# A nanobody against a fungal TUDOR domain

A tyrosine on a β-strand marks this site on the Hypervirulence associated protein TUDOR domain-containing protein from Dikarya. The site also takes in neighbouring strand residues, several charged loop residues and the tail of the chain. Every structure and effect described here is computed rather than measured.

The target sequence is: MCDNKVTDKHENVINPGDYVGTKIRGGMHEGHVEEIIMDQKRAEEVAVKNPPKVRFKNKNGKMVAHNPSTLEINDTQ

The starting nanobody (VHH) is: QLQLVESGGGLVQAGGSMRLSCAASRNIEWYTMGWHRQAPGKQRELVAKIHGELTDYADSVKGRFTISRDNTKNTVYLQMNSLKVEDTAVYYCAAQWGRAYEEDWGQGTQVTVSS

A model of the two together, with the target as the first chain:
Amino acid sequence: MCDNKVTDKHENVINPGDYVGTKIRGGMHEGHVEEIIMDQKRAEEVAVKNPPKVRFKNKNGKMVAHNPSTLEINDTQ
Amino acid sequence: QLQLVESGGGLVQAGGSMRLSCAASRNIEWYTMGWHRQAPGKQRELVAKIHGELTDYADSVKGRFTISRDNTKNTVYLQMNSLKVEDTAVYYCAAQWGRAYEEDWGQGTQVTVSS
Repeated sequence: MCDNKVTDKHENVINPGDYVGTKIRGGMHEGHVEEIIMDQKRAEEVAVKNPPKVRFKNKNGKMVAHNPSTLEINDTQ
Repeated sequence: QLQLVESGGGLVQAGGSMRLSCAASRNIEWYTMGWHRQAPGKQRELVAKIHGELTDYADSVKGRFTISRDNTKNTVYLQMNSLKVEDTAVYYCAAQWGRAYEEDWGQGTQVTVSS
């Protein structure tokens, strides 16, 4: 199980349900982690490249995927 | 970058009350919001912060000041009661998303308490 863990930019483990975020041009992508994509088969199914990726729904309702190392976990709530 | 604009400062007599407001440019639900103050010749100090439902206060203001927020208006408040001359300072609103080390800051609002 530890072989499937991914960490955010501060080396904290990212789990499904965590609130994560990253800066983008003009704002942020942020949302609750829906899936951590570790393998190529699952990446192809959801049309992402170069696993591992962290997939979440952004505030505008669109699904996004980001490298784990670009994300920060927010535990304010 | 989150923009913060403080308002509500001014001149007040000791023993009086004043309410400060901090309007944010975006939703503040996932931010830790705080009020800091800086008196002339002193270092900036934390006065109060609100993190989710949790509040924390500097000892010098406990029982007199209340921090609150309204996420639907993207606004944080500081209710200041039983004001003392030593509360005279520029008051700054600050916001921090998650555990980021860099906070976003407002321009400040002057509070002057006269005896």

Numbering is sequential along each chain, not by an antibody scheme. At the start, binder W30 in CDR1 and W97 in CDR3 both rest against that tyrosine, target Y19, while H51 in CDR2 meets target T76. Each design is compared with the best so far, called the reference.

## The loops around target K59 and E72

Would N27D in CDR1 with L54R in CDR2 be a step backward for this binder? No, the prediction is a large step forward. Neither original residue has a steady contact. D27 now forms a salt bridge with target K59, R54 brushes target T76, and binder Y101 gains hydrogen bonds to target K9 and the K23 backbone. The charge pair plausibly helps, though neither mutation is tested alone. Both carry forward.

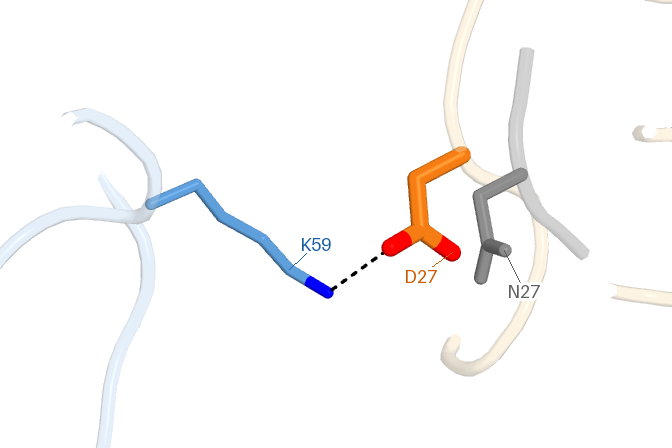
N27D beside target K59, with the old side chain gray, the new one orange and the target blue. Dashes in these pictures mark polar contacts in a single prediction; the text goes by what most predictions agree on, which may be fewer bonds.

Suppose A100P is introduced in CDR3: what happens to binding? It probably weakens greatly. A100 hydrogen-bonds through its backbone to target E72, whereas the variant has no reliable bound position. Proline lacks an amide hydrogen and restricts the backbone, either of which could disrupt that bond. Alanine stays.

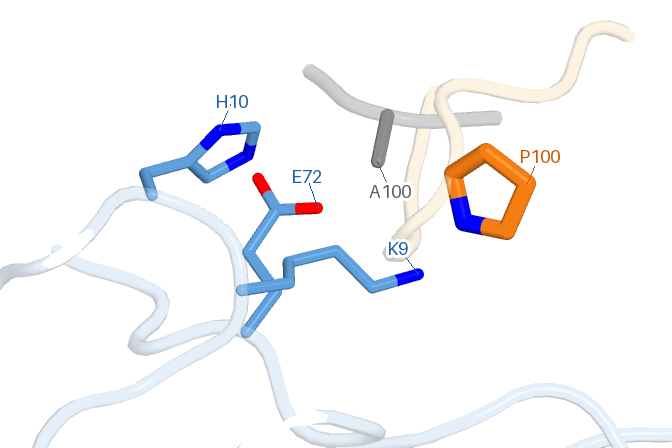
A100P overlaid on the reference pose, with target K9, H10 and E72.

Do E29D in CDR1 and G98S in CDR3 compromise binding? Yes, predicted binding falls sharply. In the reference, E29 forms a salt bridge with target K59 and G98 grazes target E72 and N74. The variant cannot be placed with confidence. A shorter acid might lose reach, or serine might crowd the loop, and neither is kept.

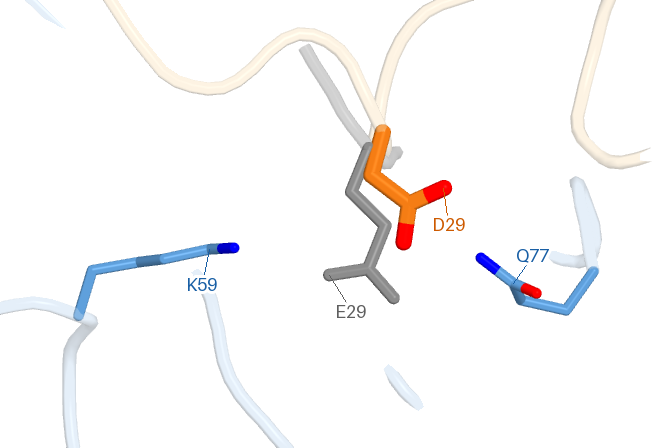
E29D overlaid on the reference pose, with target K59 and Q77.

How does the A100S design bind compared with the reference? It is predicted to bind more tightly. Where alanine offers target E72 only its backbone, serine makes a side-chain hydrogen bond, and a small hydroxyl seems well suited to that carboxylate. Binder Q1 also gains a backbone-to-backbone bond with target G26. A100S joins the reference.

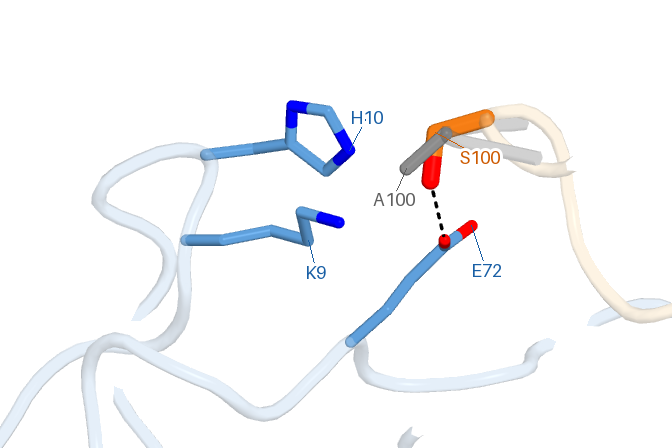
A100S with target K9, H10 and E72.

Would D27N and E29Q, both in CDR1, set the binder back? Yes, modelled binding worsens. Position 27 trades its salt bridge with target K59 for a glancing contact. Position 29 loses its backbone bond to target Q77 and only skims T76. Removing negative charge near a lysine is a likely cause, and both acids stay.

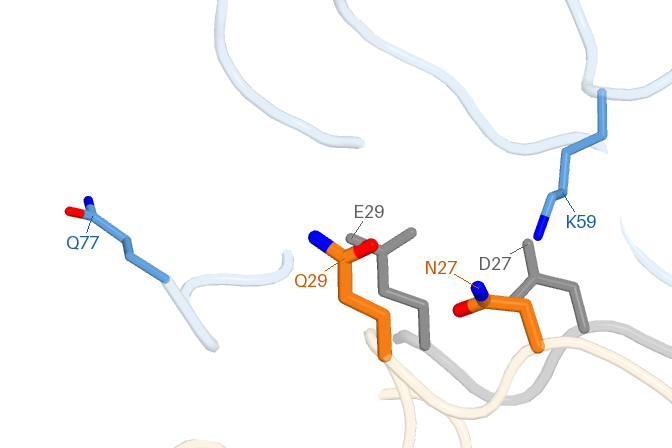
D27N and E29Q with target K59 and Q77.

## The face of the target's strands

Suppose CDR3 takes W97L and R99Y: what becomes of binding? It is expected to weaken severely. W97 lies across target Y19, V20, G21, M28, E30, E72 and N74 and hydrogen-bonds to E30, while the R99 backbone bonds to target E72. No dependable complex emerges for the variant. Leucine may cover too little surface, although R99Y could share the blame. Both are dropped.

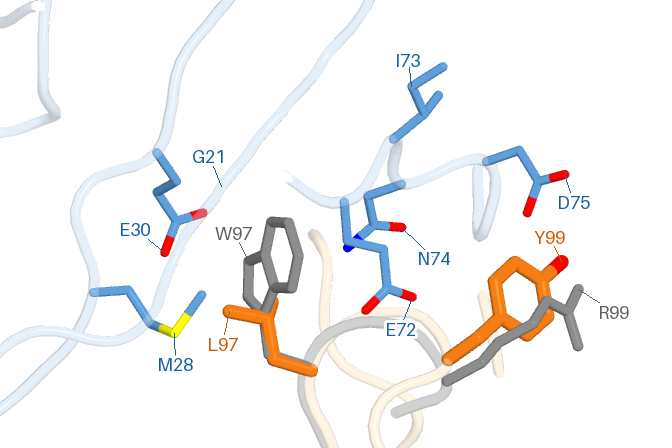
W97L and R99Y overlaid on the reference pose, near target M28, E30, E72 and D75.

Do W30I and W97Y compromise binding relative to the reference? Yes, the predicted loss is large. Binder W30 rests on target Y19, N74 and Q77, with a backbone bond to N74, and W97 covers the adjoining strand surface. With both replaced, the binder's placement is uncertain, perhaps because the smaller side chains leave gaps around Y19. The tryptophans stay.

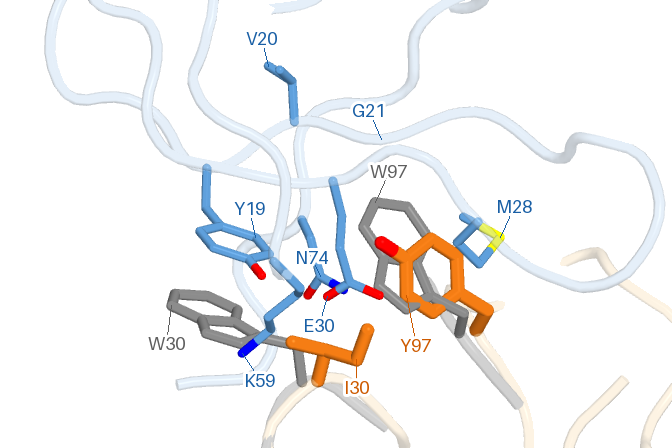
W30I and W97Y overlaid on the reference pose, near target Y19, M28, E30 and N74.

How does W97I alone compare with the reference? It is computed to bind far more weakly, and no convincing pose is found. Target G21 has no side chain, which probably leaves room for a broad, flat ring. Branched isoleucine supplies neither that shape nor a hydrogen bond to target E30, and it is not kept.

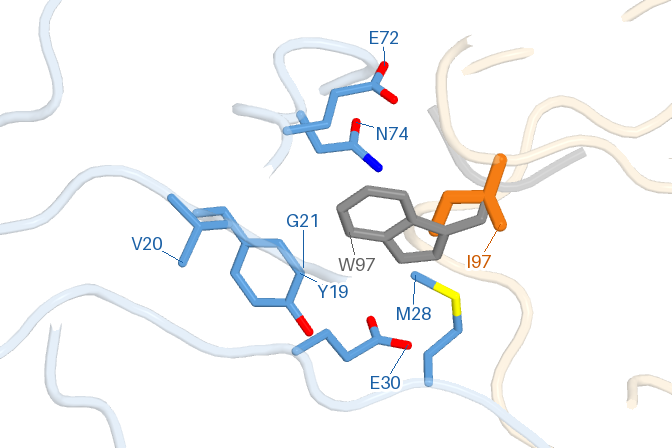
W97I overlaid on the reference pose, near target Y19, G21, M28 and E30.

Would W97Q with Y101E, both in CDR3, be a step backward? Yes, a long one in the prediction. Besides W97, this design gives up a tyrosine that leans on target T22 and K23 and hydrogen-bonds to the K23 backbone. Its own contacts are unresolved, but flexible polar chains seem poor substitutes for two rings. The reference stands.

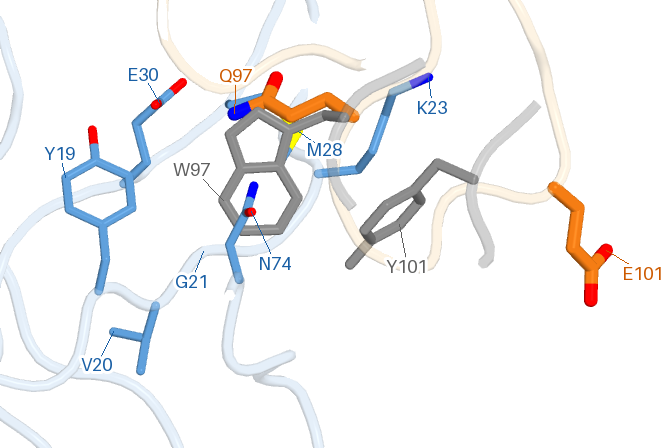
W97Q and Y101E overlaid on the reference pose, near target Y19, K23, M28 and E30.

What happens to binding if E29K and W97A are introduced? It probably becomes much weaker. The reference has E29's backbone bond to target Q77 and W97's broad footprint, while the variant finds no settled position. Alanine removes the ring, and lysine might be repelled by target K59, but the effects cannot be separated here. Neither is retained.

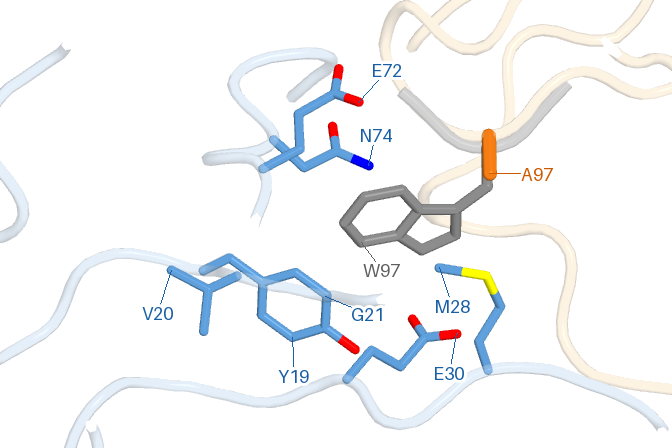
W97A overlaid on the reference pose, near target Y19, G21, M28 and E30.

## The target's tail and the K23 edge

Do H51E and G52Q in CDR2 compromise binding? No, predicted binding roughly matches the reference. Faint contacts become closer ones, with E51 against target T76 and Q52 against T76 and Q77. The contacts do not explain why this brings no gain, and the reference is unchanged.

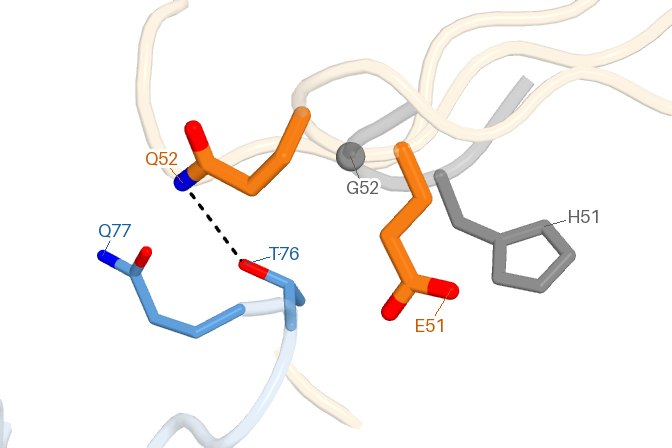
H51E and G52Q with target T76 and Q77.

How does a design with Y101L and E102D in CDR3 compare? It is predicted to bind more weakly. L101 touches target K23 and M28 but lacks the tyrosine's T22 contact and its bond to the K23 backbone. Either acid at 102 only grazes K23, and binder Q1 loses its bond to target G26. The missing hydrogen bonds may account for the decline. Both mutations are dropped.

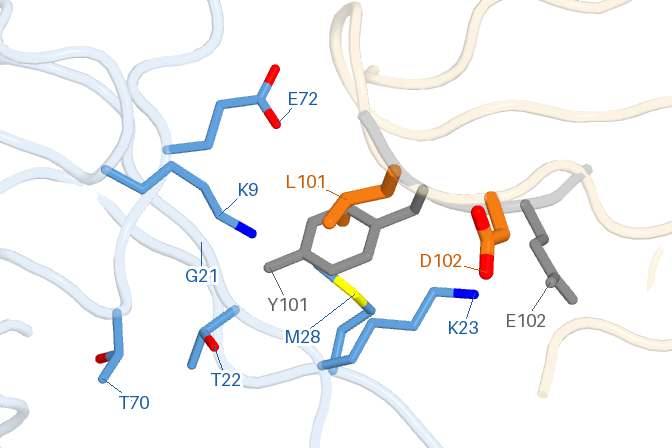
Y101L and E102D near target T22, K23 and M28.

Would E29T in CDR1 with G52H in CDR2 be a step backward? No, it is a predicted step forward. T29 has no steady contact, giving up the backbone bond to target Q77. H52 settles against target T76 and Q77, which glycine hardly reaches, and hydrogen-bonds to the D75 backbone. This hold on the tail may outweigh the loss, though the mutations are not tested apart. Both carry forward.

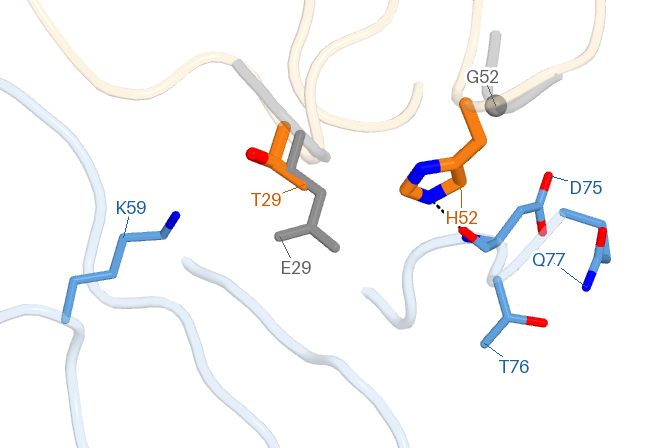
E29T and G52H with target K59, D75, T76 and Q77.

## Around target Y19, N74 and D75

Suppose W97A is now made alone: what happens to binding? It is expected to drop steeply, and the variant has no credible docking position. A methyl group cannot span the strands or bond to target E30, and the added tail contacts apparently do not compensate. W97 stays.

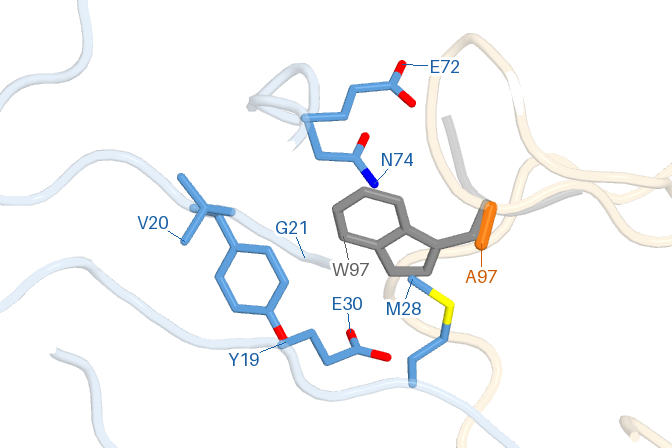
W97A overlaid on the reference pose, near target Y19, E30, E72 and N74.

Does W30L in CDR1 compromise binding? Yes, heavily, according to the prediction. In this reference W30 lies against target Y19, H32, N74 and T76, with its backbone bonded to N74. The leucine design yields no trustworthy pose, suggesting that hydrophobicity alone is not enough beside the target's rings. It is set aside.

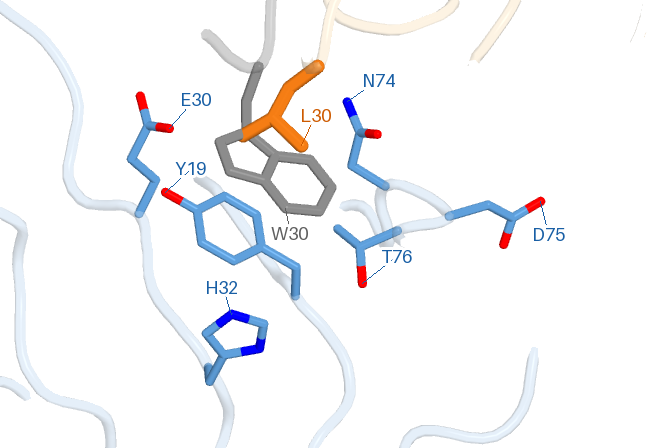
W30L near target Y19, H32, N74 and T76.

How does W30Y with W97K compare with the reference? Its computed binding is far weaker. Both residues that rest on target Y19 and N74 change, and the new contacts cannot be assigned. Lysine might in principle pair with target E30 or E72, but it lacks a flat surface, and the result fits the other losses at 97. The pair is not kept.

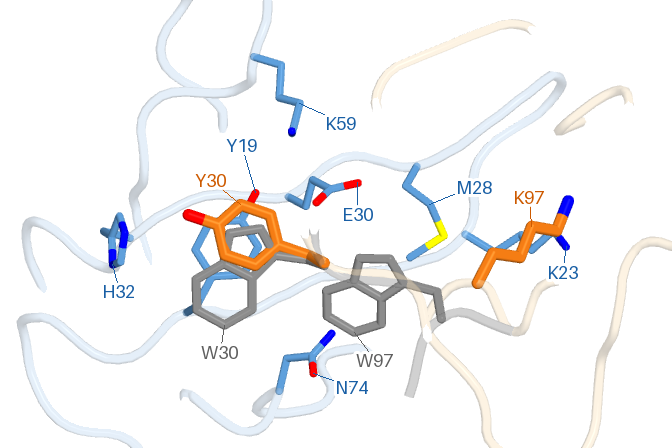
W30Y and W97K overlaid on the reference pose, near target Y19, E30, H32 and N74.

Would W30S with H52Q set the binder back? Yes, predicted binding worsens greatly. S30 keeps the backbone bond to target N74 and adds a bond to target E30, but the ring's packing disappears. Q52 touches and bonds to target Q77 while losing D75 and T76. Binder H51 shifts from the target's D75 backbone to T76, and R54 loses its links to D75 and Q77. The new polar contacts seem not to repay these losses, so the reference stands.

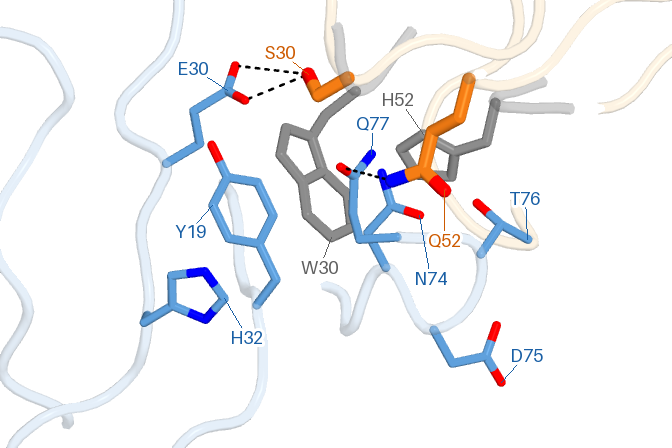
W30S and H52Q near target Y19, E30, N74, D75 and Q77.

What happens if CDR2 takes R54E and CDR3 takes R99L? Binding is predicted to weaken sharply. R54 has a salt bridge with target D75 and a bond to the Q77 backbone, whereas E54 holds nothing steadily, possibly repelled by D75. L99 keeps the backbone bond to target E72 but loses arginine's packing and hydrogen bond with H10. Binder W30 and H52 also lose target T76, and H52 its bond to D75. Both arginines stay.

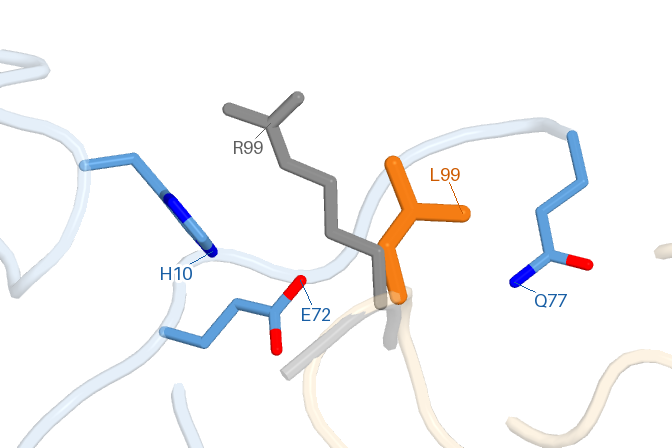
R99L with target H10, E72 and Q77.

Does W30Y alone compromise binding? No, modelled binding is about the same. Tyrosine keeps the packing on target Y19 and T76 and the backbone bond to N74, though it no longer packs against H32 or N74. An aromatic ring seems to suffice, which points to W97K as the main liability in the earlier pair. With no gain, W30 stays.

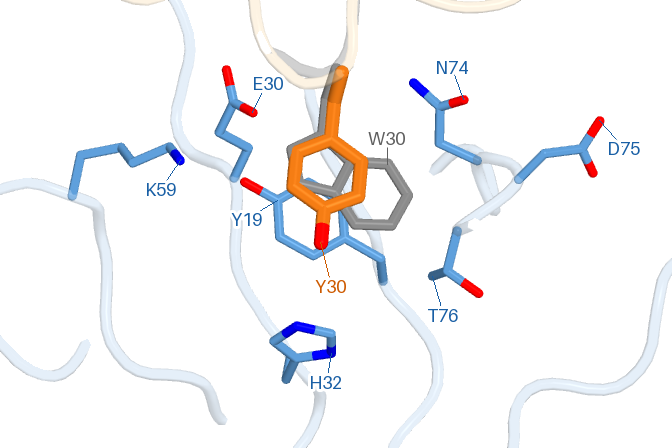
W30Y near target Y19, H32, N74 and T76.

## The whole interface

The best design carries N27D, E29T, G52H, L54R and A100S. It has a confidently modelled interface and is predicted to bind far better than the start.

Its sequence is: QLQLVESGGGLVQAGGSMRLSCAASRDITWYTMGWHRQAPGKQRELVAKIHHERTDYADSVKGRFTISRDNTKNTVYLQMNSLKVEDTAVYYCAAQWGRSYEEDWGQGTQVTVSS

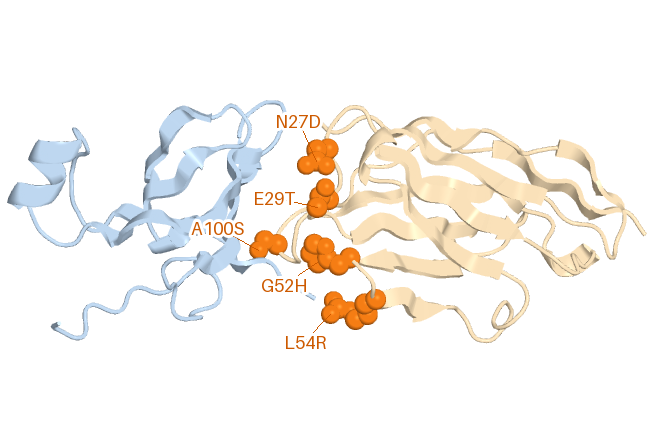
The final complex, with the target pale blue, the binder pale orange and side chains that differ from the start as orange spheres.

Above all, the predictions favor tryptophan at binder position 97, spread across the target's strands and bonded to E30. They also favor an aromatic residue at binder position 30, either tryptophan or tyrosine, against target Y19. At position 100, serine's small hydroxyl suits target E72.

Evidence for the rim comes from paired mutations and is less certain. It favors an acid at 27 facing target K59, histidine at 52 and arginine at 54 along the target's D75 to Q77 tail, arginine at 99 beside target H10, and tyrosine at 101 against target T22 and K23.

The predictions argue against replacing W97, putting a non-aromatic residue at 30 or placing proline at 100. More tentatively, they discourage combining E29D with G98S and removing or reversing the charges that face target K59 and D75.